A binder for the bacterial small ribosomal subunit protein bS18 faces a difficult mixture of chemistries. The site is rich in arginine and lysine, whose charged tips need water or polar partners, while their hydrocarbon stems lie among aromatic and aliphatic side chains that can be buried. The problem is to cover the nonpolar surface without stranding the charges. All structures and outcomes described here are predicted by computation, and none comes from an experiment.

Target sequence: MERNNRTRSAGGASGNRPRGRRRECEFTKLGILPDYKDIKRLQKYVTAQGKILPRRRTGVTAKMQRRLSIAIKRARHLALLPAAPSHTRG

Starting binder sequence: MRFDSLSESEQALHERFLRRIDEYLTRYFPDEPPPPPAPSREFLRSMYRSGNMRALFRRFMRARLAA

In silico complex, binder last:
Amino acid sequence: MERNNRTRSAGGASGNRPRGRRRECEFTKLGILPDYKDIKRLQKYVTAQGKILPRRRTGVTAKMQRRLSIAIKRARHLALLPAAPSHTRG
Amino acid sequence: MRFDSLSESEQALHERFLRRIDEYLTRYFPDEPPPPPAPSREFLRSMYRSGNMRALFRRFMRARLAA
């Protein structure tokens, strides 16, 4: 039961997937760093539970992921974002 | 009310407050790089418009008291 049906890579490439879909690192693209002061931007990288989204979903580079986690930690410290998993662990 | 409608001295006060928060965070997280400099007026406008500046002040005071 652990088989992943998403591994149908042999099925060919042509599909209905949007063209030009990119998972580029927003911070690298815009030439900015993750910052606790930019709460709206940071919110795109956390779930409702406060979990940081994986790089596969966001396209953030390894370098920027470290800076992003620091910025989120600072925002949590200032109560600008929910503390990690505390949202549902009341 | 918009940030640009504030007097120049009131705008400077908000900028100084953010710098104090950056200094506090630098001391509280000494093993991390300092926060990047705030994007100037665009960031201030966003924080002021959303009410996040007032919320940030309240939480900053609490974090200092808890530390």

The binder, a 67-residue minibinder, approaches the target with three helices and the loop after helix 1. Every substitution is made in the binder, and each variant is built from and compared with the incumbent, the best design up to that point.

## Variant 1: position 26

The substitution p.Thr26Val is computed to be neutral, and the incumbent stays. Exchanging a hydroxyl for a methyl group probably matters little here because neither side chain makes a lasting contact with the target.

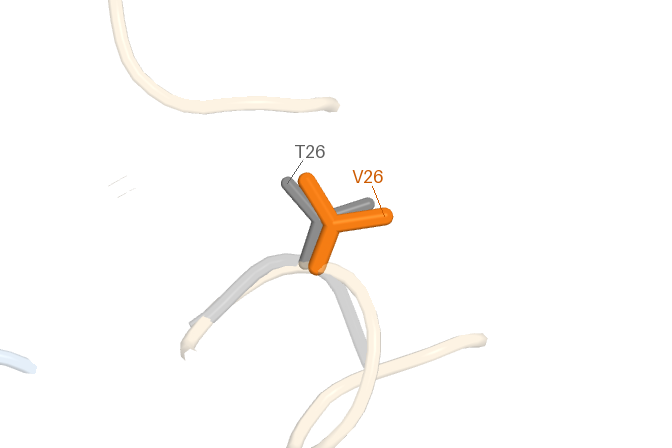
The site of p.Thr26Val, with the old side chain gray and the new one orange; target residues, blue in the close-ups, are too distant to appear. Here and below, any dashes link polar atoms that lie close in one sampled model; the discussion ignores those that don't recur across predictions.

## Variant 2: positions 18 and 39

Together, p.Leu18Val and p.Pro39Leu are computed to be favorable, giving a new incumbent. Valine keeps leucine's contact with target Lys37, while position 39, in helix 2, trades a glancing contact with target Asp35 for one with Lys37. Binder Ile21 also gains contact with target Leu78. Better nonpolar packing may explain the gain, but neither substitution can be credited alone.

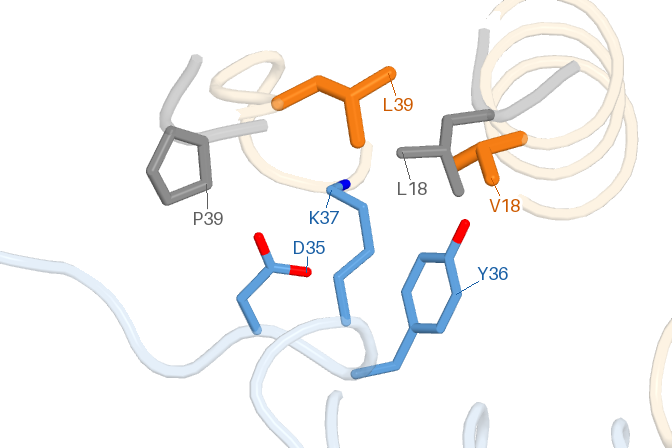
The substitutions p.Leu18Val and p.Pro39Leu beside target Asp35, Tyr36 and Lys37.

## Variant 3: position 25

For p.Leu25Gln the computed effect is strongly unfavorable. In the incumbent, Leu25 extends from helix 1 to target Tyr36, Arg74 and Leu78; with glutamine, no reliable binding arrangement emerges. A polar amide is probably ill suited to a surface formed by a ring, an arginine stem and a leucine.

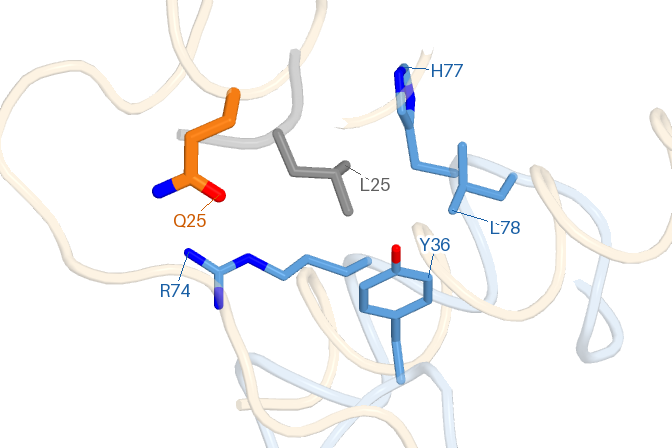
The p.Leu25Gln variant laid onto the earlier pose, with target Tyr36, Arg74, His77 and Leu78.

## Variant 4: positions 24 and 59

Combining p.Tyr24Asn with p.Arg59Phe is computed to be unfavorable. Binder Tyr24 rests against target His77 and hydrogen-bonds to it, whereas the shorter asparagine loses touch. Phenylalanine preserves arginine's packing against target His77 and Leu78 but cannot reproduce its hydrogen bond to the His77 backbone. Either loss could be responsible.

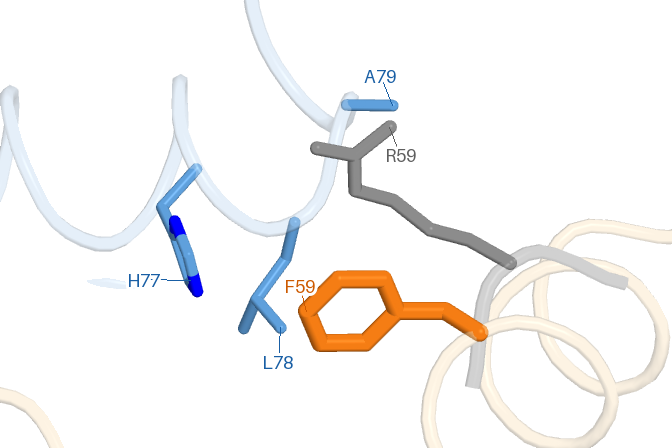
The substitution p.Arg59Phe near target His77, Leu78 and Ala79.

## Variant 5: positions 21 and 28

The pair p.Ile21Met and p.Tyr28Ala is computed to make no appreciable difference and is not retained. Methionine still meets target Tyr36 but loses Leu78, and alanine gives up the ring's contact with target His77. These contacts appear dispensable, unless the two substitutions offset each other.

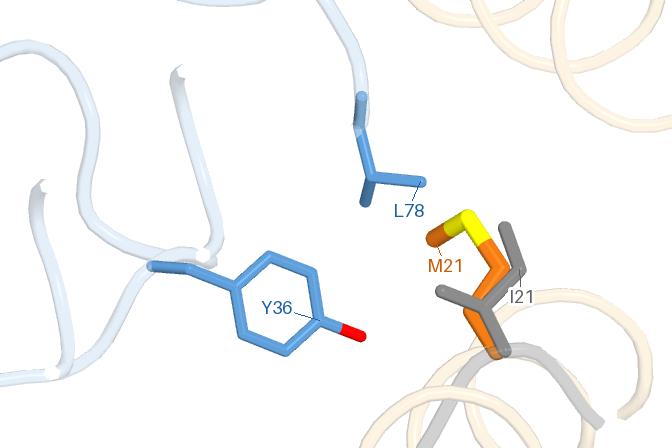
The substitution p.Ile21Met with target Tyr36 and Leu78.

## Variant 6: positions 21, 29, 39 and 59

A variant carrying p.Ile21Leu, p.Phe29Lys, p.Leu39Ser and p.Arg59Ile is computed to be highly unfavorable. It cannot be placed on the target with confidence. Binder Phe29 normally lies against target Lys73, Arg74 and His77, where a lysine would plausibly be repelled. Isoleucine also lacks the hydrogen-bonding group of binder Arg59, so the cause remains unresolved.

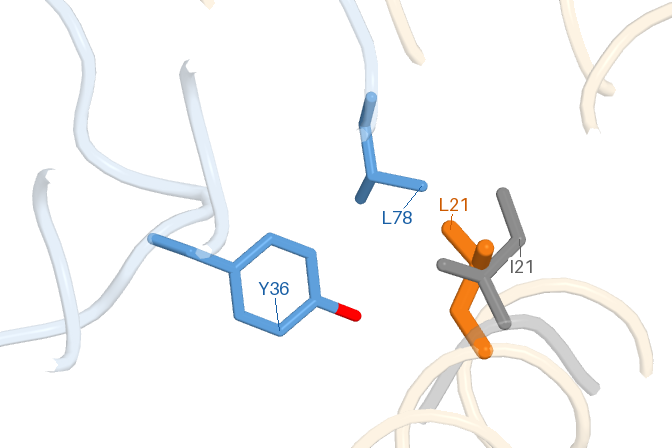
The substitution p.Ile21Leu beside target Tyr36 and Leu78.

## Variant 7: positions 21, 22, 28 and 59

With p.Ile21Arg, p.Asp22Ala, p.Tyr28Trp and p.Arg59Gly, the computed outcome is markedly unfavorable. No dependable pose is found. Alanine cannot supply the hydrogen bond to target Tyr36 or the salt bridge with Lys37 that binder Asp22 provides. In addition, arginine brings charge to a nonpolar contact, tryptophan adds bulk near target His77, and glycine may loosen helix 3.

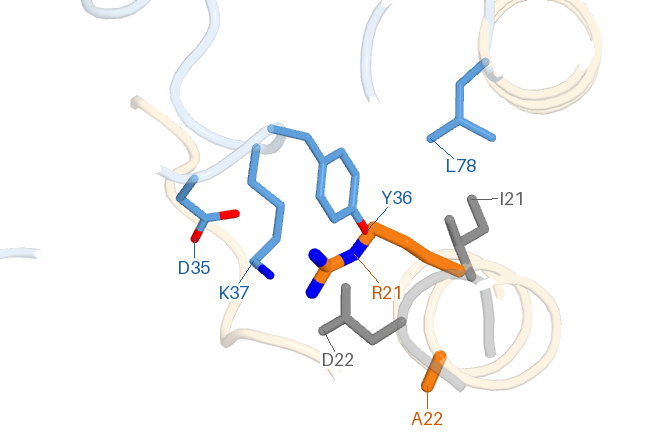
The substitutions p.Ile21Arg and p.Asp22Ala laid onto the earlier pose, with target Asp35, Tyr36, Lys37 and Leu78.

## Variant 8: position 33

On its own, p.Pro33Asp is computed to be unfavorable. The loop proline contacts target Arg67 and forms a backbone hydrogen bond with Arg74. With aspartate the binder sits differently, that bond is absent, and Arg67 is only grazed. Proline's rigidity may be worth more here than a complementary charge.

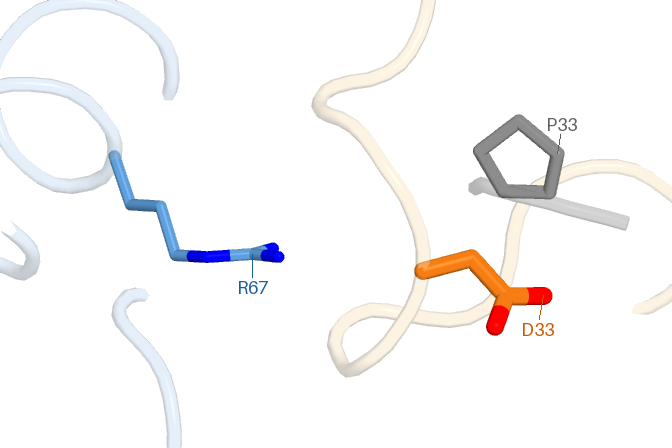
The substitution p.Pro33Asp near target Arg67, with the old binder laid onto the new pose.

## Variant 9: positions 25 and 33

Introducing p.Leu25His with p.Pro33Glu is computed to be severely unfavorable. The binder's placement becomes uncertain. As in variants 3 and 8, a polar group replaces the leucine facing target Tyr36 and Leu78, and an acid replaces the proline by target Arg74; both may contribute.

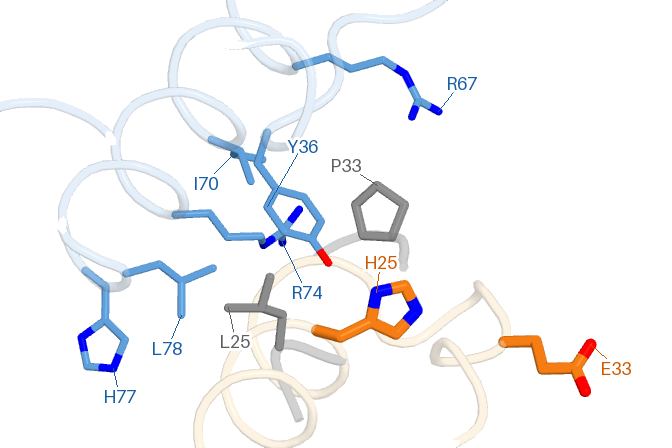
The substitutions p.Leu25His and p.Pro33Glu among target Tyr36, Arg67, Ile70, Arg74, His77 and Leu78.

## Variant 10: position 31

Computation finds p.Asp31Gly favorable, and this variant becomes the incumbent. Neither residue engages the target persistently, and binder Asp22 loses its packing against target Tyr36 while keeping the hydrogen bond. The contacts do not explain the gain, although glycine might ease a turn in the loop.

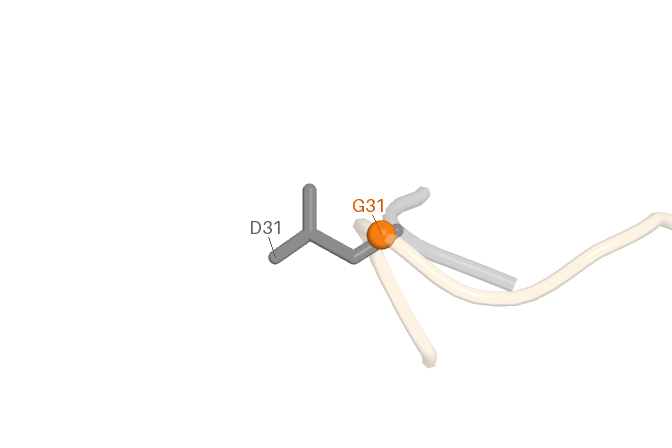
The loop substitution p.Asp31Gly, with no target residue near enough to draw.

## Variant 11: positions 22, 28, 32 and 55

The set p.Asp22Glu, p.Tyr28Trp, p.Glu32Asn and p.Ala55Leu is computed to be very unfavorable. It yields no trustworthy complex. Glutamate retains the charge at position 22, but its extra length could misalign the bonds to target Tyr36 and Lys37. The other substitutions alter side chains near target His77, Ile70 and Leu80, respectively, and cannot be excluded.

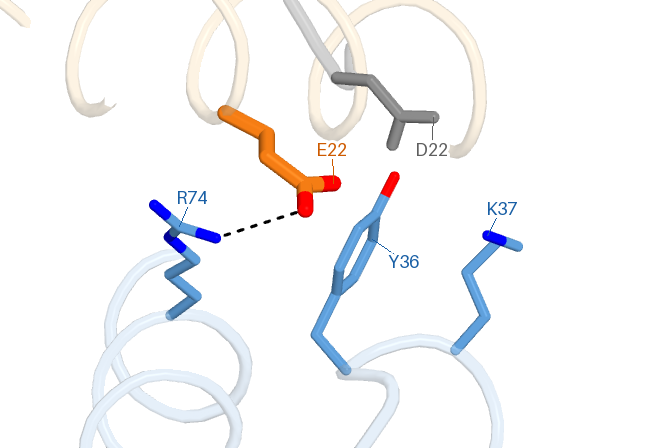
The substitution p.Asp22Glu with target Tyr36, Lys37 and Arg74.

## Variant 12: position 40

The single substitution p.Ser40Ala is computed to be strongly unfavorable. Binder Ser40, in helix 2, has no stable contact with the target, yet the variant lacks a credible pose. The interface contacts offer no explanation.

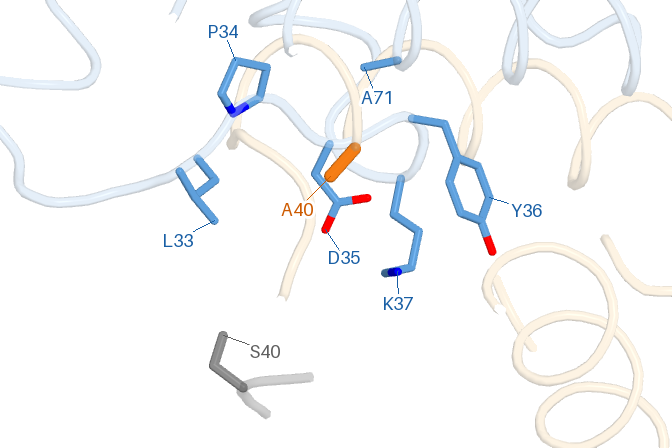
The p.Ser40Ala variant laid onto the earlier pose, near target Leu33, Asp35, Tyr36 and Lys37.

## Variant 13: positions 12, 28, 36 and 40

Taken together, p.Ala12Arg, p.Tyr28Ala, p.Pro36Ala and p.Ser40Ala are computed to be favorable, and all four are carried forward. Binder Arg12 stays clear of the target, Ala28 relinquishes target His77, and Ala40 brushes target Lys37. Position 36 loses its packing against target Leu33 and Asp35, but keeps its backbone hydrogen bond to Lys37 and adds one to Asp35, perhaps because alanine has the backbone NH that proline lacks.

Elsewhere, binder Leu39 gains target Asp35, and binder Phe43 gains target Tyr36 and Leu80. Binder Leu25 loses target Leu78, while binder Asn52 and Leu56 lose Leu80. No single substitution is isolated, and the contrast with variant 12 suggests that the effect of Ala40 depends on its context.

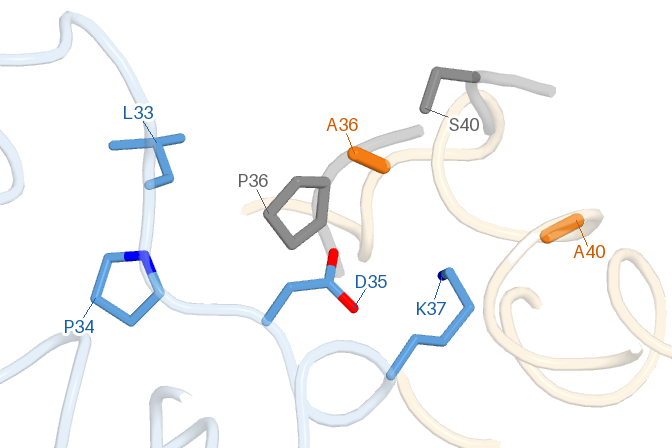
The substitutions p.Pro36Ala and p.Ser40Ala beside target Leu33, Pro34, Asp35 and Lys37.

## Variant 14: position 29

A large unfavorable effect is computed for p.Phe29Ile. The incumbent's ring lies against target Ile70, Lys73 and Arg74, whereas the isoleucine variant has no well-defined pose. Hydrophobicity alone seems insufficient: a flat aromatic face can cover long basic side chains and interact with their charges in a way that a branched aliphatic group cannot.

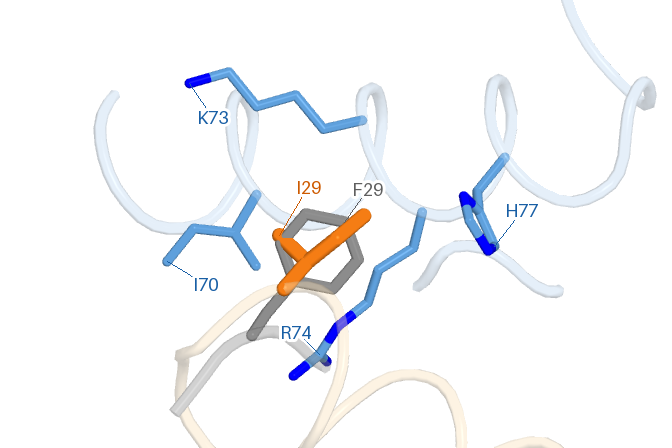
The substitution p.Phe29Ile with target Ile70, Lys73, Arg74 and His77.

## Variant 15: position 63

In helix 3, p.Ala63Leu is computed to be favorable and establishes a new incumbent. Alanine scarcely reaches target His77, while leucine rests against it. Binder Val18 also regains target Lys37, and binder Ile21 and Leu25 regain target Leu78. The larger side chain probably fills a gap and helps seat the neighboring helix.

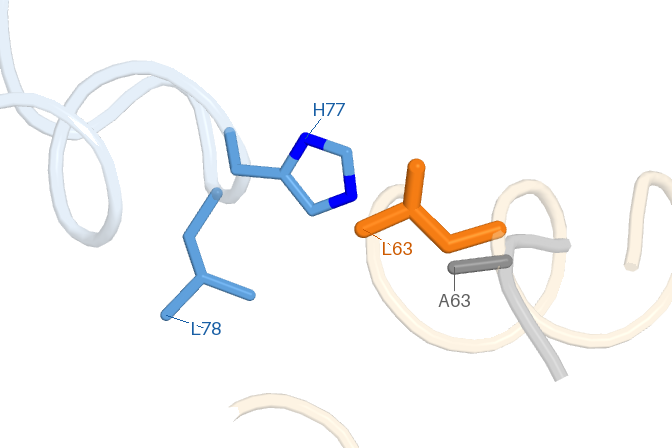
The substitution p.Ala63Leu beside target His77 and Leu78.

## Variant 16: positions 29 and 32

The computed result of p.Phe29Lys with p.Glu32Asp is sharply unfavorable. No convincing pose remains. Lysine replaces the ring against target Lys73 and Arg74 with a like charge, and aspartate shortens the side chain that contacts target Ile70 and forms a salt bridge with Arg66. Variant 14 makes loss of the ring the likelier cause, without proving it.

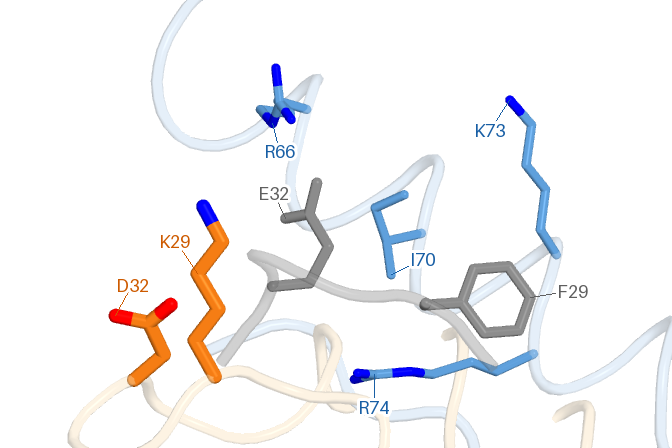
The substitutions p.Phe29Lys and p.Glu32Asp laid onto the earlier pose, with target Arg66, Ile70, Lys73 and Arg74.

## Variant 17: position 32

By computation, p.Glu32Ala is essentially neutral, so the incumbent keeps its glutamate. Alanine maintains the contact with target Ile70 but forfeits the salt bridge with Arg66. That ion pair apparently adds little, perhaps because water competes for both charges.

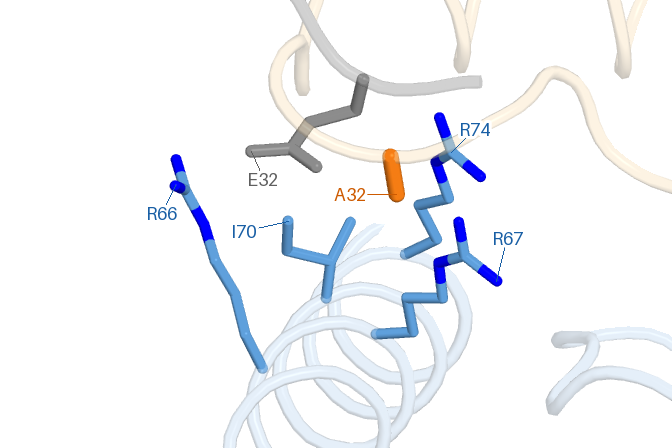
The substitution p.Glu32Ala near target Arg66, Arg67, Ile70 and Arg74.

## Variant 18: positions 22, 25, 40 and 59

Jointly, p.Asp22Asn, p.Leu25Ala, p.Ala40Val and p.Arg59Lys are computed to be highly unfavorable. The complex cannot be modelled reliably. Asparagine removes the charge paired with target Lys37, and alanine probably leaves a void by target Tyr36, Arg74 and Leu78. Valine adds bulk near Lys37, and lysine may miss the target His77 backbone. Their separate effects are unknown.

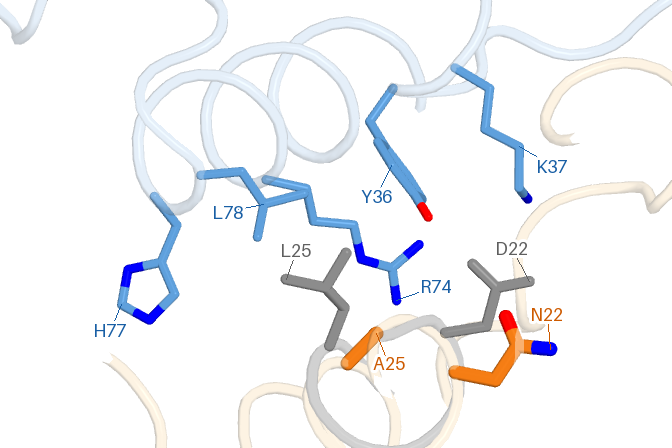
The substitutions p.Leu25Ala and p.Asp22Asn laid onto the earlier pose, with target Tyr36, Lys37, Arg74, His77 and Leu78.

The best design overall is variant 15, which carries p.Ala12Arg, p.Leu18Val, p.Tyr28Ala, p.Asp31Gly, p.Pro36Ala, p.Pro39Leu, p.Ser40Ala and p.Ala63Leu. It is computed to be far more favorable than the starting binder, and its interface is predicted with confidence.

Final binder sequence: MRFDSLSESEQRLHERFVRRIDEYLTRAFPGEPPPAPALAREFLRSMYRSGNMRALFRRFMRLRLAA

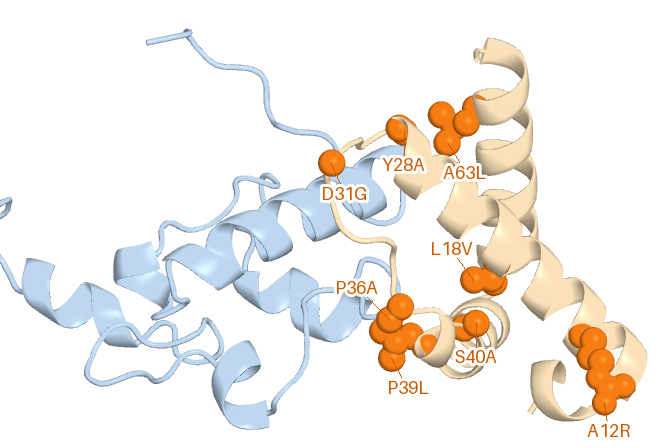
The final complex, with the target pale blue, the binder pale orange and side chains that differ from the start shown as orange spheres.

For this target, the predictions most clearly favor a nonpolar leucine at binder position 25, against target Tyr36, Arg74 and Leu78, and an aromatic ring at position 29, against target Lys73 and Arg74. They also favor proline at 33, whose backbone bonds to target Arg74, and leucine over alanine at 63, against target His77.

Other preferences are less certain because they rest on combined substitutions. These include binder Asp22 for target Tyr36 and Lys37, the hydrogen bonds of binder Tyr24 and Arg59 to target His77, and binder Ala36 for backbone bonds to target Asp35 and Lys37. The side chains at binder positions 26, 28 and 32 appear more dispensable. The predictions argue against polar groups at 25, loss of the ring at 29, and trading the proline at 33 for an acid, however positively charged the target may be.